Nanobody replacements at an interface with Sm D2

The target is small nuclear ribonucleoprotein Sm D2: MAQAPNPTVDELEKKEEDEYRTGPLSVLTQSVKTNGQVLINCRNNHKLLARVKAFDRHCNMILENVKEMWTEIPKTGKGQKASRPVNKDRFVSKMFLRGDSVIMVLRNPK

The starting nanobody is: DVQLQASGGGSVQAGGSLRLSCVASQNIVSVKIMGWYRQVPGSQRERVALIYDDVTDYAGSVEGRFTISRDNAKNSIYLQMNNLKPEDSAVYYCRASDLSDYWGQGTQVTVSS

The site centers on target strand residues Lys53 to Asp56, Asn60 to Ile62 and Lys94 to Phe96, bordered by loop residues Arg57, His58 and Arg98. Both chains are numbered sequentially, without an antibody numbering scheme. Everything said here about structures and binding is computed, and none of it is measured.

L50P/D101N ranks far lower than the starting design. Originally, CDR2 Leu50 rests on target Phe96, and CDR3 Asp101 touches target Arg57 and hydrogen-bonds to His58. The mutant has no reliable pose, though proline may distort the nanobody's strand and asparagine removes a charge beside a basic loop.

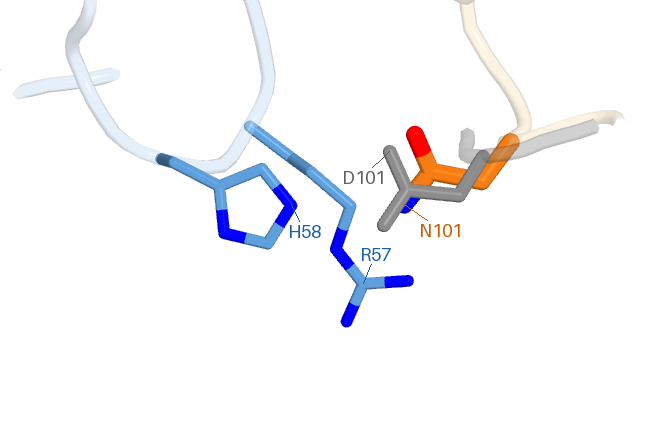
D101N on the earlier pose near target Arg57 and His58, with the old side chain gray, the new one orange and target residues blue. Each close-up shows one of several predicted models, with close polar atoms joined by dashes; the text counts only contacts that most of the models share.

D53V/S97T is also a much poorer predicted binder, with no dependable placement. Valine cannot keep the salt bridge from CDR2 Asp53 to target Lys94, and threonine adds a methyl group where CDR3 Ser97 meets target Asp56.

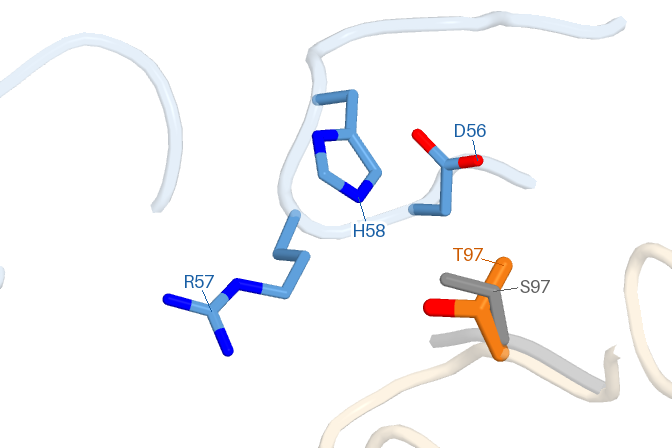
S97T on the earlier pose, near target Asp56, Arg57 and His58.

S97R/S100E is predicted to destabilize the complex greatly, leaving the pose uncertain. Arginine complements target Asp56 in charge but may be too large for the space Ser97 occupies. CDR3 Ser100 only grazes target Arg57 beforehand.

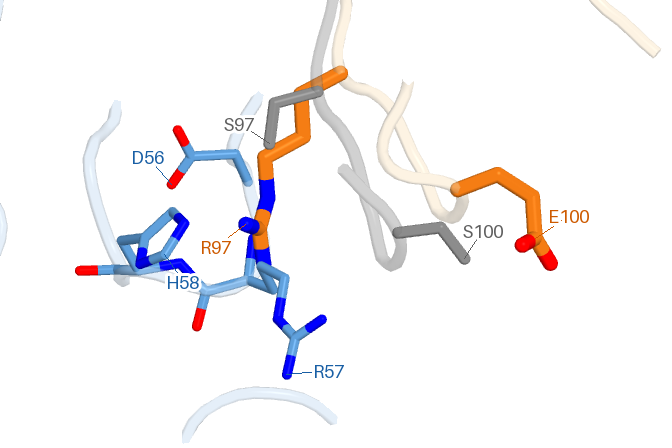
S97R/S100E on the earlier pose, near target Asp56, Arg57 and His58.

I33L/D57M ranks far lower and finds no convincing pose. Leucine reshapes CDR1 Ile33, which lies against target Phe55, Asp56 and Asn60. Methionine removes the charge of CDR2 Asp57, which touches target Phe96 and forms a salt bridge with Arg98.

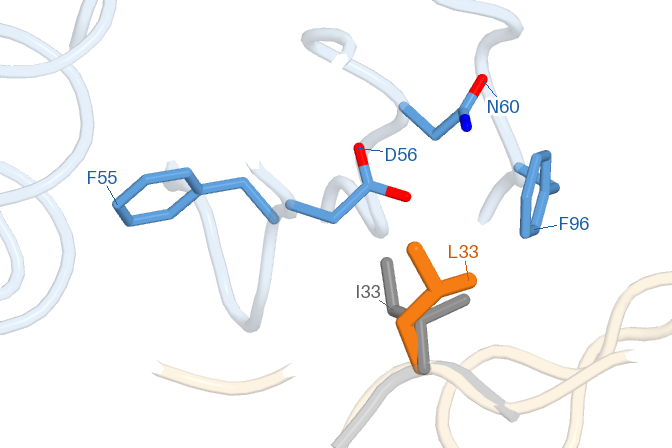
I33L on the earlier pose, near target Phe55, Asp56, Asn60 and Phe96.

With L50P/D57E/S100K, predicted binding is again much poorer and the placement unresolved. Glutamate keeps the charge facing target Arg98, and lysine replaces the peripheral Ser100. Proline opposite target Phe96 is a plausible culprit, although it is never tested alone.

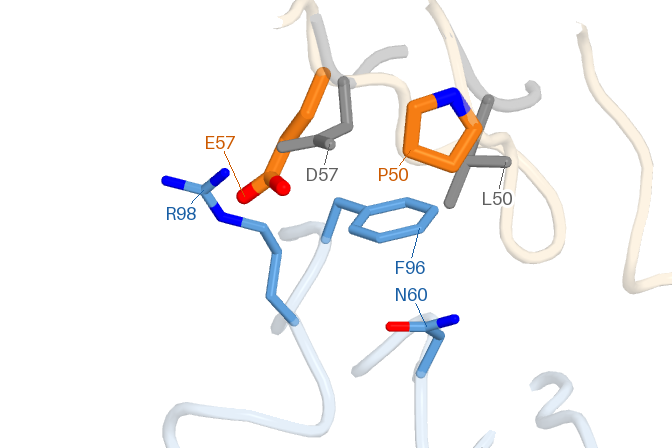
L50P/D57E on the earlier pose, near target Asn60, Phe96 and Arg98.

R95L/D98Y/L99G ranks far lower, without a trustworthy pose. It changes three CDR3 contacts at once: the Arg95 salt bridge to target Asp56, the backbone hydrogen bond between Asp98 and target Arg57, and the packing of Leu99 on target Phe55. Leucine cannot supply the charge, nor glycine the packing.

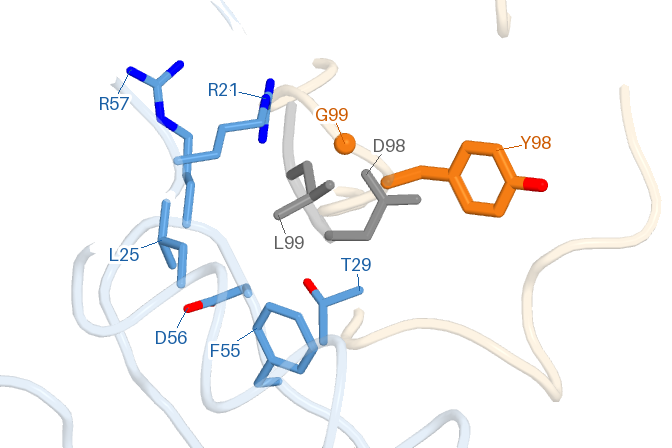
D98Y/L99G on the earlier pose, near target Leu25, Phe55, Asp56 and Arg57.

I28V/L50M is predicted to stabilize the complex and becomes the best design so far. Met50 keeps leucine's contact with target Phe96 and also reaches Asn60, probably because it is longer and more flexible. CDR1 position 28 has no lasting target contact with either residue, so methionine is the likelier contributor, though the two are not separated.

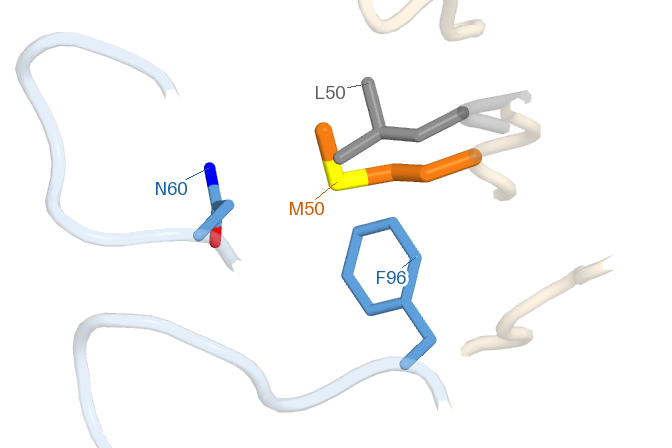
L50M with target Asn60 and Phe96.

R95A/D98Q ranks far below this new best, and its pose is undetermined. Glutamine could in principle preserve the backbone bond to target Arg57, but alanine cannot pair with target Asp56, suggesting that the Arg95 salt bridge matters.

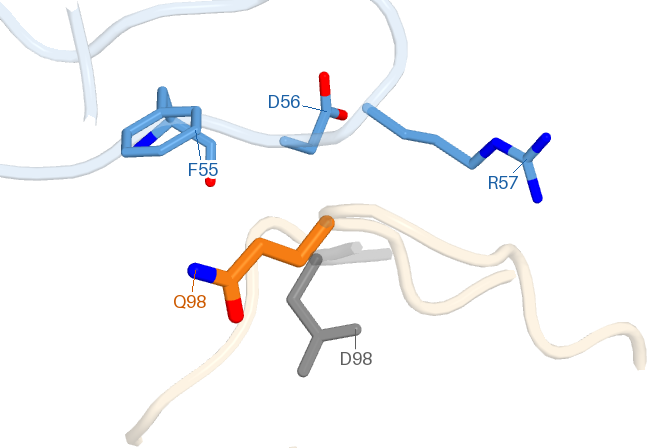
D98Q on the earlier pose, near target Phe55, Asp56 and Arg57.

S97Y/L99S is a much poorer predicted binder, with no credible placement. In the best design so far, Ser97 hydrogen-bonds to target Asp56 and Leu99 covers target Phe55. Tyrosine may crowd the first contact, while serine offers little nonpolar surface for the second.

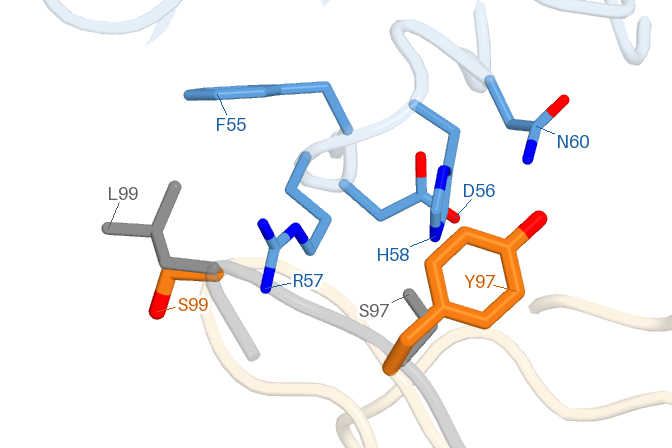
S97Y/L99S on the earlier pose, near target Phe55, Asp56 and Arg57.

D54Y/D101E ranks about level with the best design so far and is not kept. Its pose is different. CDR2 Asp54 had a salt bridge to target Lys94, whereas Tyr54 lies against target Lys47, Met69, Trp70 and Thr71 and hydrogen-bonds to the backbone of Asn45 and Met69. Glu101 loses the contacts with target Arg57 and His58. The tie therefore says little about tolerance at the original site.

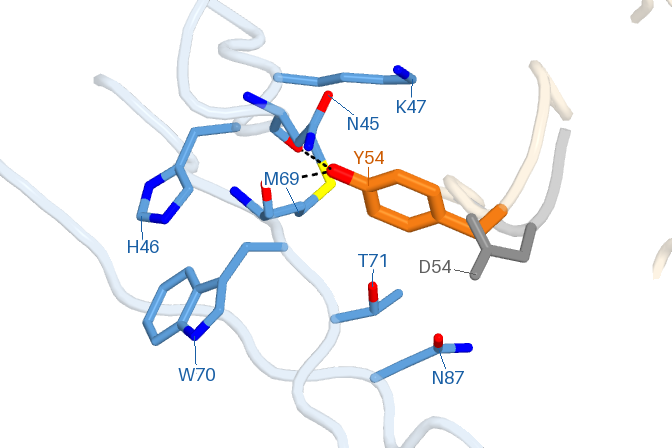
D54Y near target Asn45, Lys47, Met69, Trp70 and Thr71, with the old binder laid onto the new pose.

R95T/L99W/S100E is predicted to destabilize the complex severely and gives no reliable pose. The salt bridge to target Asp56 is again removed, so the result cannot show whether tryptophan suits target Phe55 or glutamate suits the edge of the site.

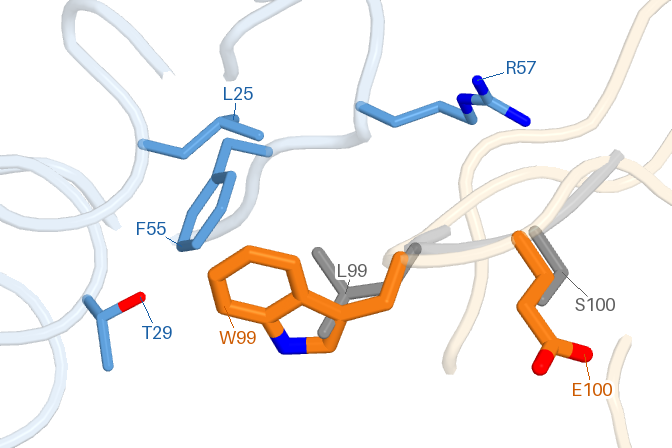
L99W/S100E near target Leu25, Thr29, Phe55 and Arg57.

D98E/S100T ranks far lower despite new contacts. Glu98 retains the backbone bond to target Arg57 and adds one to Tyr20, while Thr100 hydrogen-bonds to target Glu16. Elsewhere, nanobody Val55 and Leu99 gain packing, but Ile33, Met50 and Asp101 lose it against target Phe96, Asn60 and Arg57, respectively. This exchange does not clearly explain so large a drop.

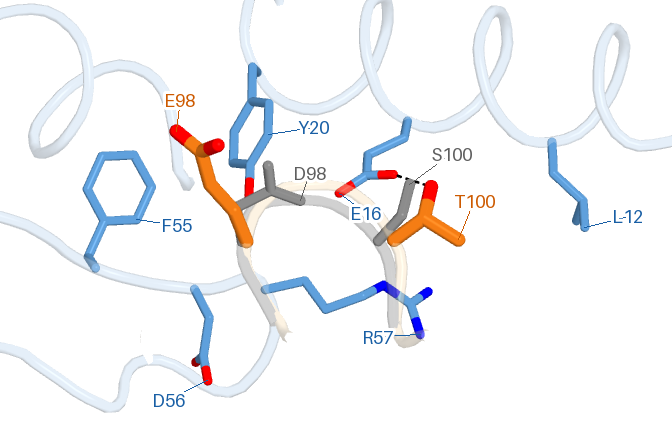
D98E/S100T near target Glu16, Tyr20 and Arg57, with the old binder laid onto the new pose.

I33F/D57E is a poorer predicted binder. Phe33 adds target Ala54, Met61 and Ile62 to isoleucine's contacts, and Glu57 makes a salt bridge to target Arg98 that Asp57 lacks in the best design so far. However, the pose shifts, and nanobody Tyr52, Val55 and Asp101 lose contact with target Lys53, Met95 and Arg57, respectively. The larger ring may be displacing its neighbors.

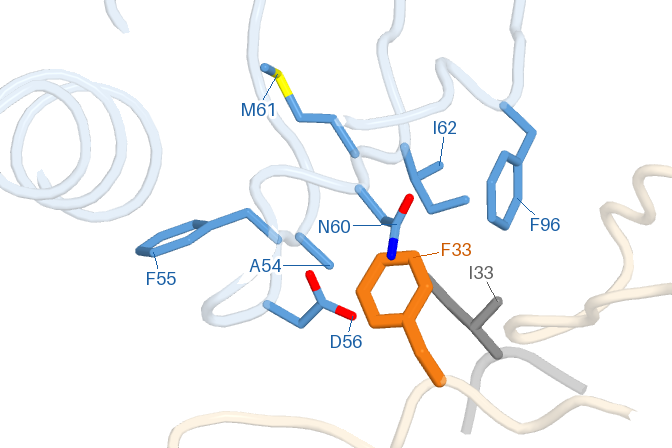
I33F with target Ala54, Phe55, Met61, Ile62 and Phe96.

D54G/D98S ranks lower. Gly54 gives up the salt bridge to target Lys94, and Ser98 only brushes target Asp56 and Arg57, without the backbone bond. Nanobody Leu99 gains contact with target Tyr20 while Ile33 leaves target Asn60. The two lost polar links probably outweigh the gain.

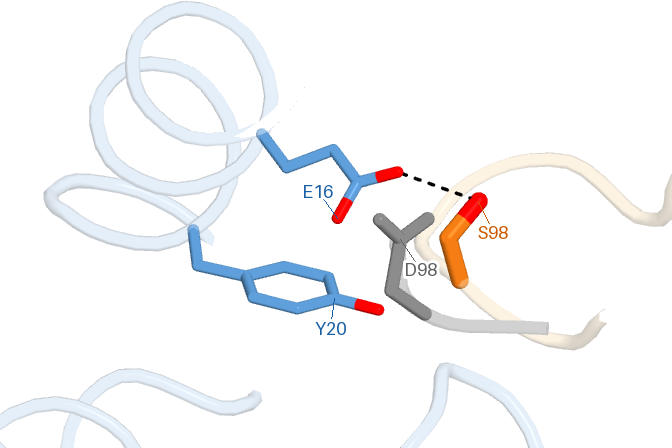
D98S near target Glu16 and Tyr20, with the old binder laid onto the new pose.

D98G/L99F/S100R is a better predicted binder and is carried forward. The pose shifts, but Gly98 keeps the backbone bond to target Arg57. Phe99 extends beyond target Phe55 to Glu16, Glu17 and Tyr20, with a backbone hydrogen bond to Tyr20. Arg100 touches target Glu16 and forms a salt bridge with Glu19, and nanobody Tyr102 hydrogen-bonds to Glu16. Although Met50 leaves target Asn60 and Asp101 leaves target Arg57, a flexible glycine, a broad ring and a positive charge together seem to fit CDR3 to the acidic helix.

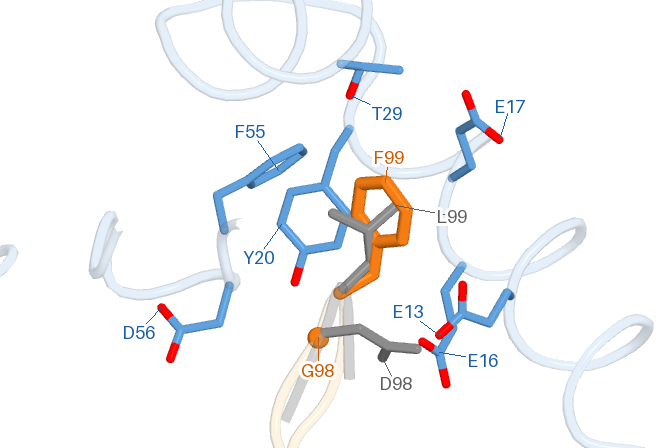
D98G/L99F near target Glu16, Glu17, Tyr20 and Phe55, with the old binder laid onto the new pose.

F99I/Y102K ranks far lower. Ile99 still touches target Glu16 and Tyr20, and adds Glu19 and a backbone bond to Arg57, but no longer reaches Glu17 or Phe55. Lys102 loses tyrosine's hold on target Glu16 despite its complementary charge. The links from nanobody Arg95 to target His58 and from Arg100 to target Glu19 also disappear, suggesting that one or both rings help position the loop.

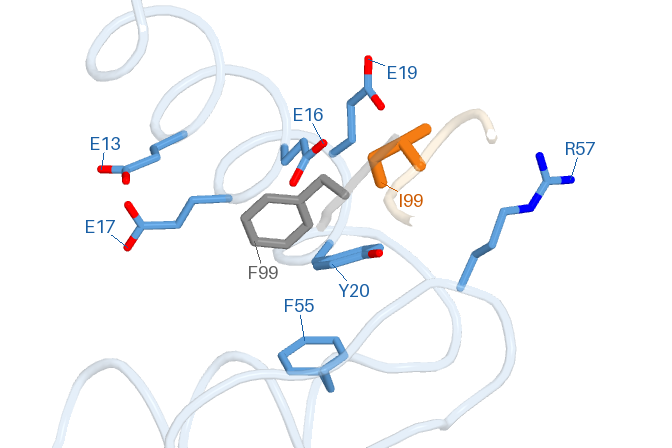
F99I with target Glu16, Glu17, Glu19, Tyr20, Phe55 and Arg57.

V31K/Y52F is predicted to stabilize the complex and becomes the best design so far. Phe52 touches target Lys53, Ala54 and Ile62 just as tyrosine did, so the hydroxyl appears dispensable. Neither residue at CDR1 position 31 makes steady contact. Nanobody Met50 regains target Asn60, while the polar links from Phe99, Arg100 and Tyr102 to target Tyr20, Glu19 and Glu16 lapse. The contacts leave this improvement largely unexplained.

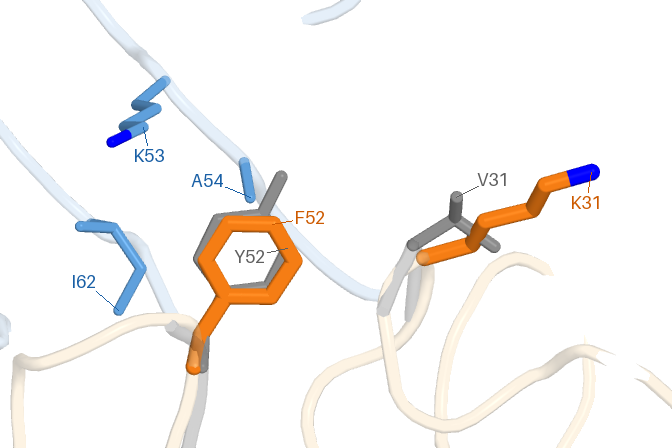
V31K/Y52F with target Lys53, Ala54 and Ile62.

F99L/R100S ranks lower. By now Phe99 also reaches target Leu25 and makes a backbone hydrogen bond to Arg57, and leucine loses both. Ser100 replaces arginine's packing on target Glu16 with hydrogen bonds. New links from nanobody Gln26 and Lys31 to target Pro7 and Asp10 apparently do not compensate for the smaller side chains.

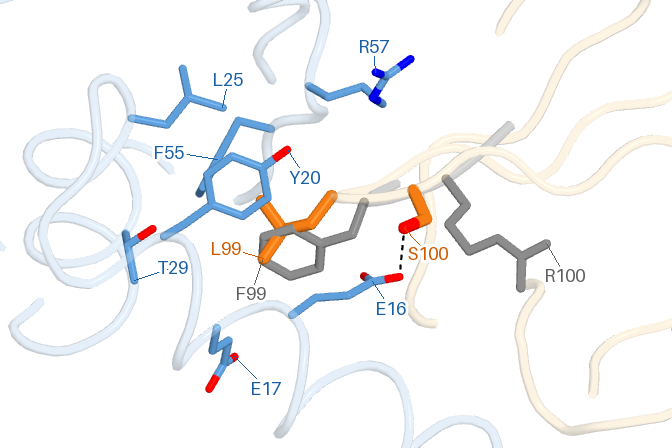
F99L/R100S with target Glu16, Tyr20, Leu25, Phe55 and Arg57.

D53F/S97G is a poorer predicted binder. Asp53, now paired with target Lys53, gives way to a ring with no persistent contact, and Gly97 loses serine's hydrogen bond to target Asp56. Nanobody Ile33 trades Asp56 for target Ala54 and Ile62, Met50 leaves target Asn60, and Arg95 loses its bond to target His58. Either lost polar side chain could account for the decline.

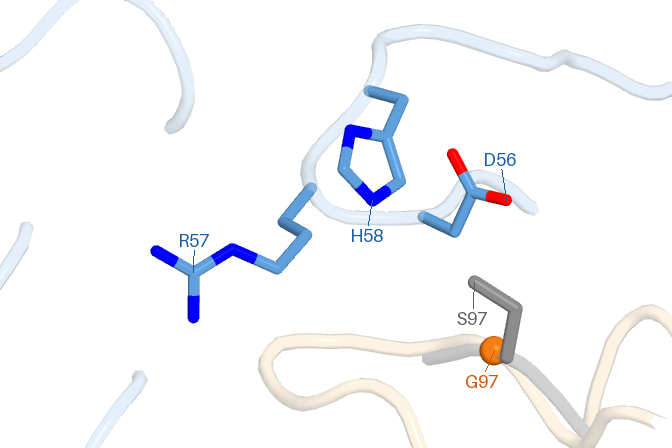
S97G with target Asp56, Arg57 and His58.

The best design overall carries I28V/V31K/L50M/Y52F/D98G/L99F/S100R and ranks far higher than the start, with a moderately confident predicted interface. Its sequence is: DVQLQASGGGSVQAGGSLRLSCVASQNVVSKKIMGWYRQVPGSQRERVAMIFDDVTDYAGSVEGRFTISRDNAKNSIYLQMNNLKPEDSAVYYCRASGFRDYWGQGTQVTVSS

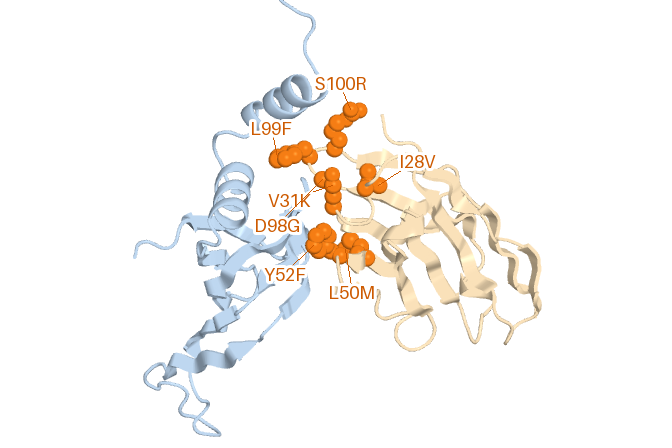
The final complex, with the target pale blue, the nanobody pale orange and the changed side chains as orange spheres.

The predictions favor a nonpolar center of nanobody Ile33, Met50, Phe52 and Val55 over the target surface around Phe55, Ile62 and Phe96. Around it, they favor Asp53 and Asp54 facing target Lys53 and Lys94, Arg95 and a small Ser97 at target Asp56, and Asp101 at target His58. At the CDR3 tip, they favor Gly98 with its backbone bonded to target Arg57, Phe99 spanning target Phe55, Tyr20 and the neighboring helices, and Arg100 beside target Glu16.

Because every mutant combines replacements, individual preferences remain inferences. The predictions argue against proline at nanobody position 50, removing Arg95, enlarging positions 33 or 97, shrinking Phe99, and gaining peripheral contacts at the expense of central ones.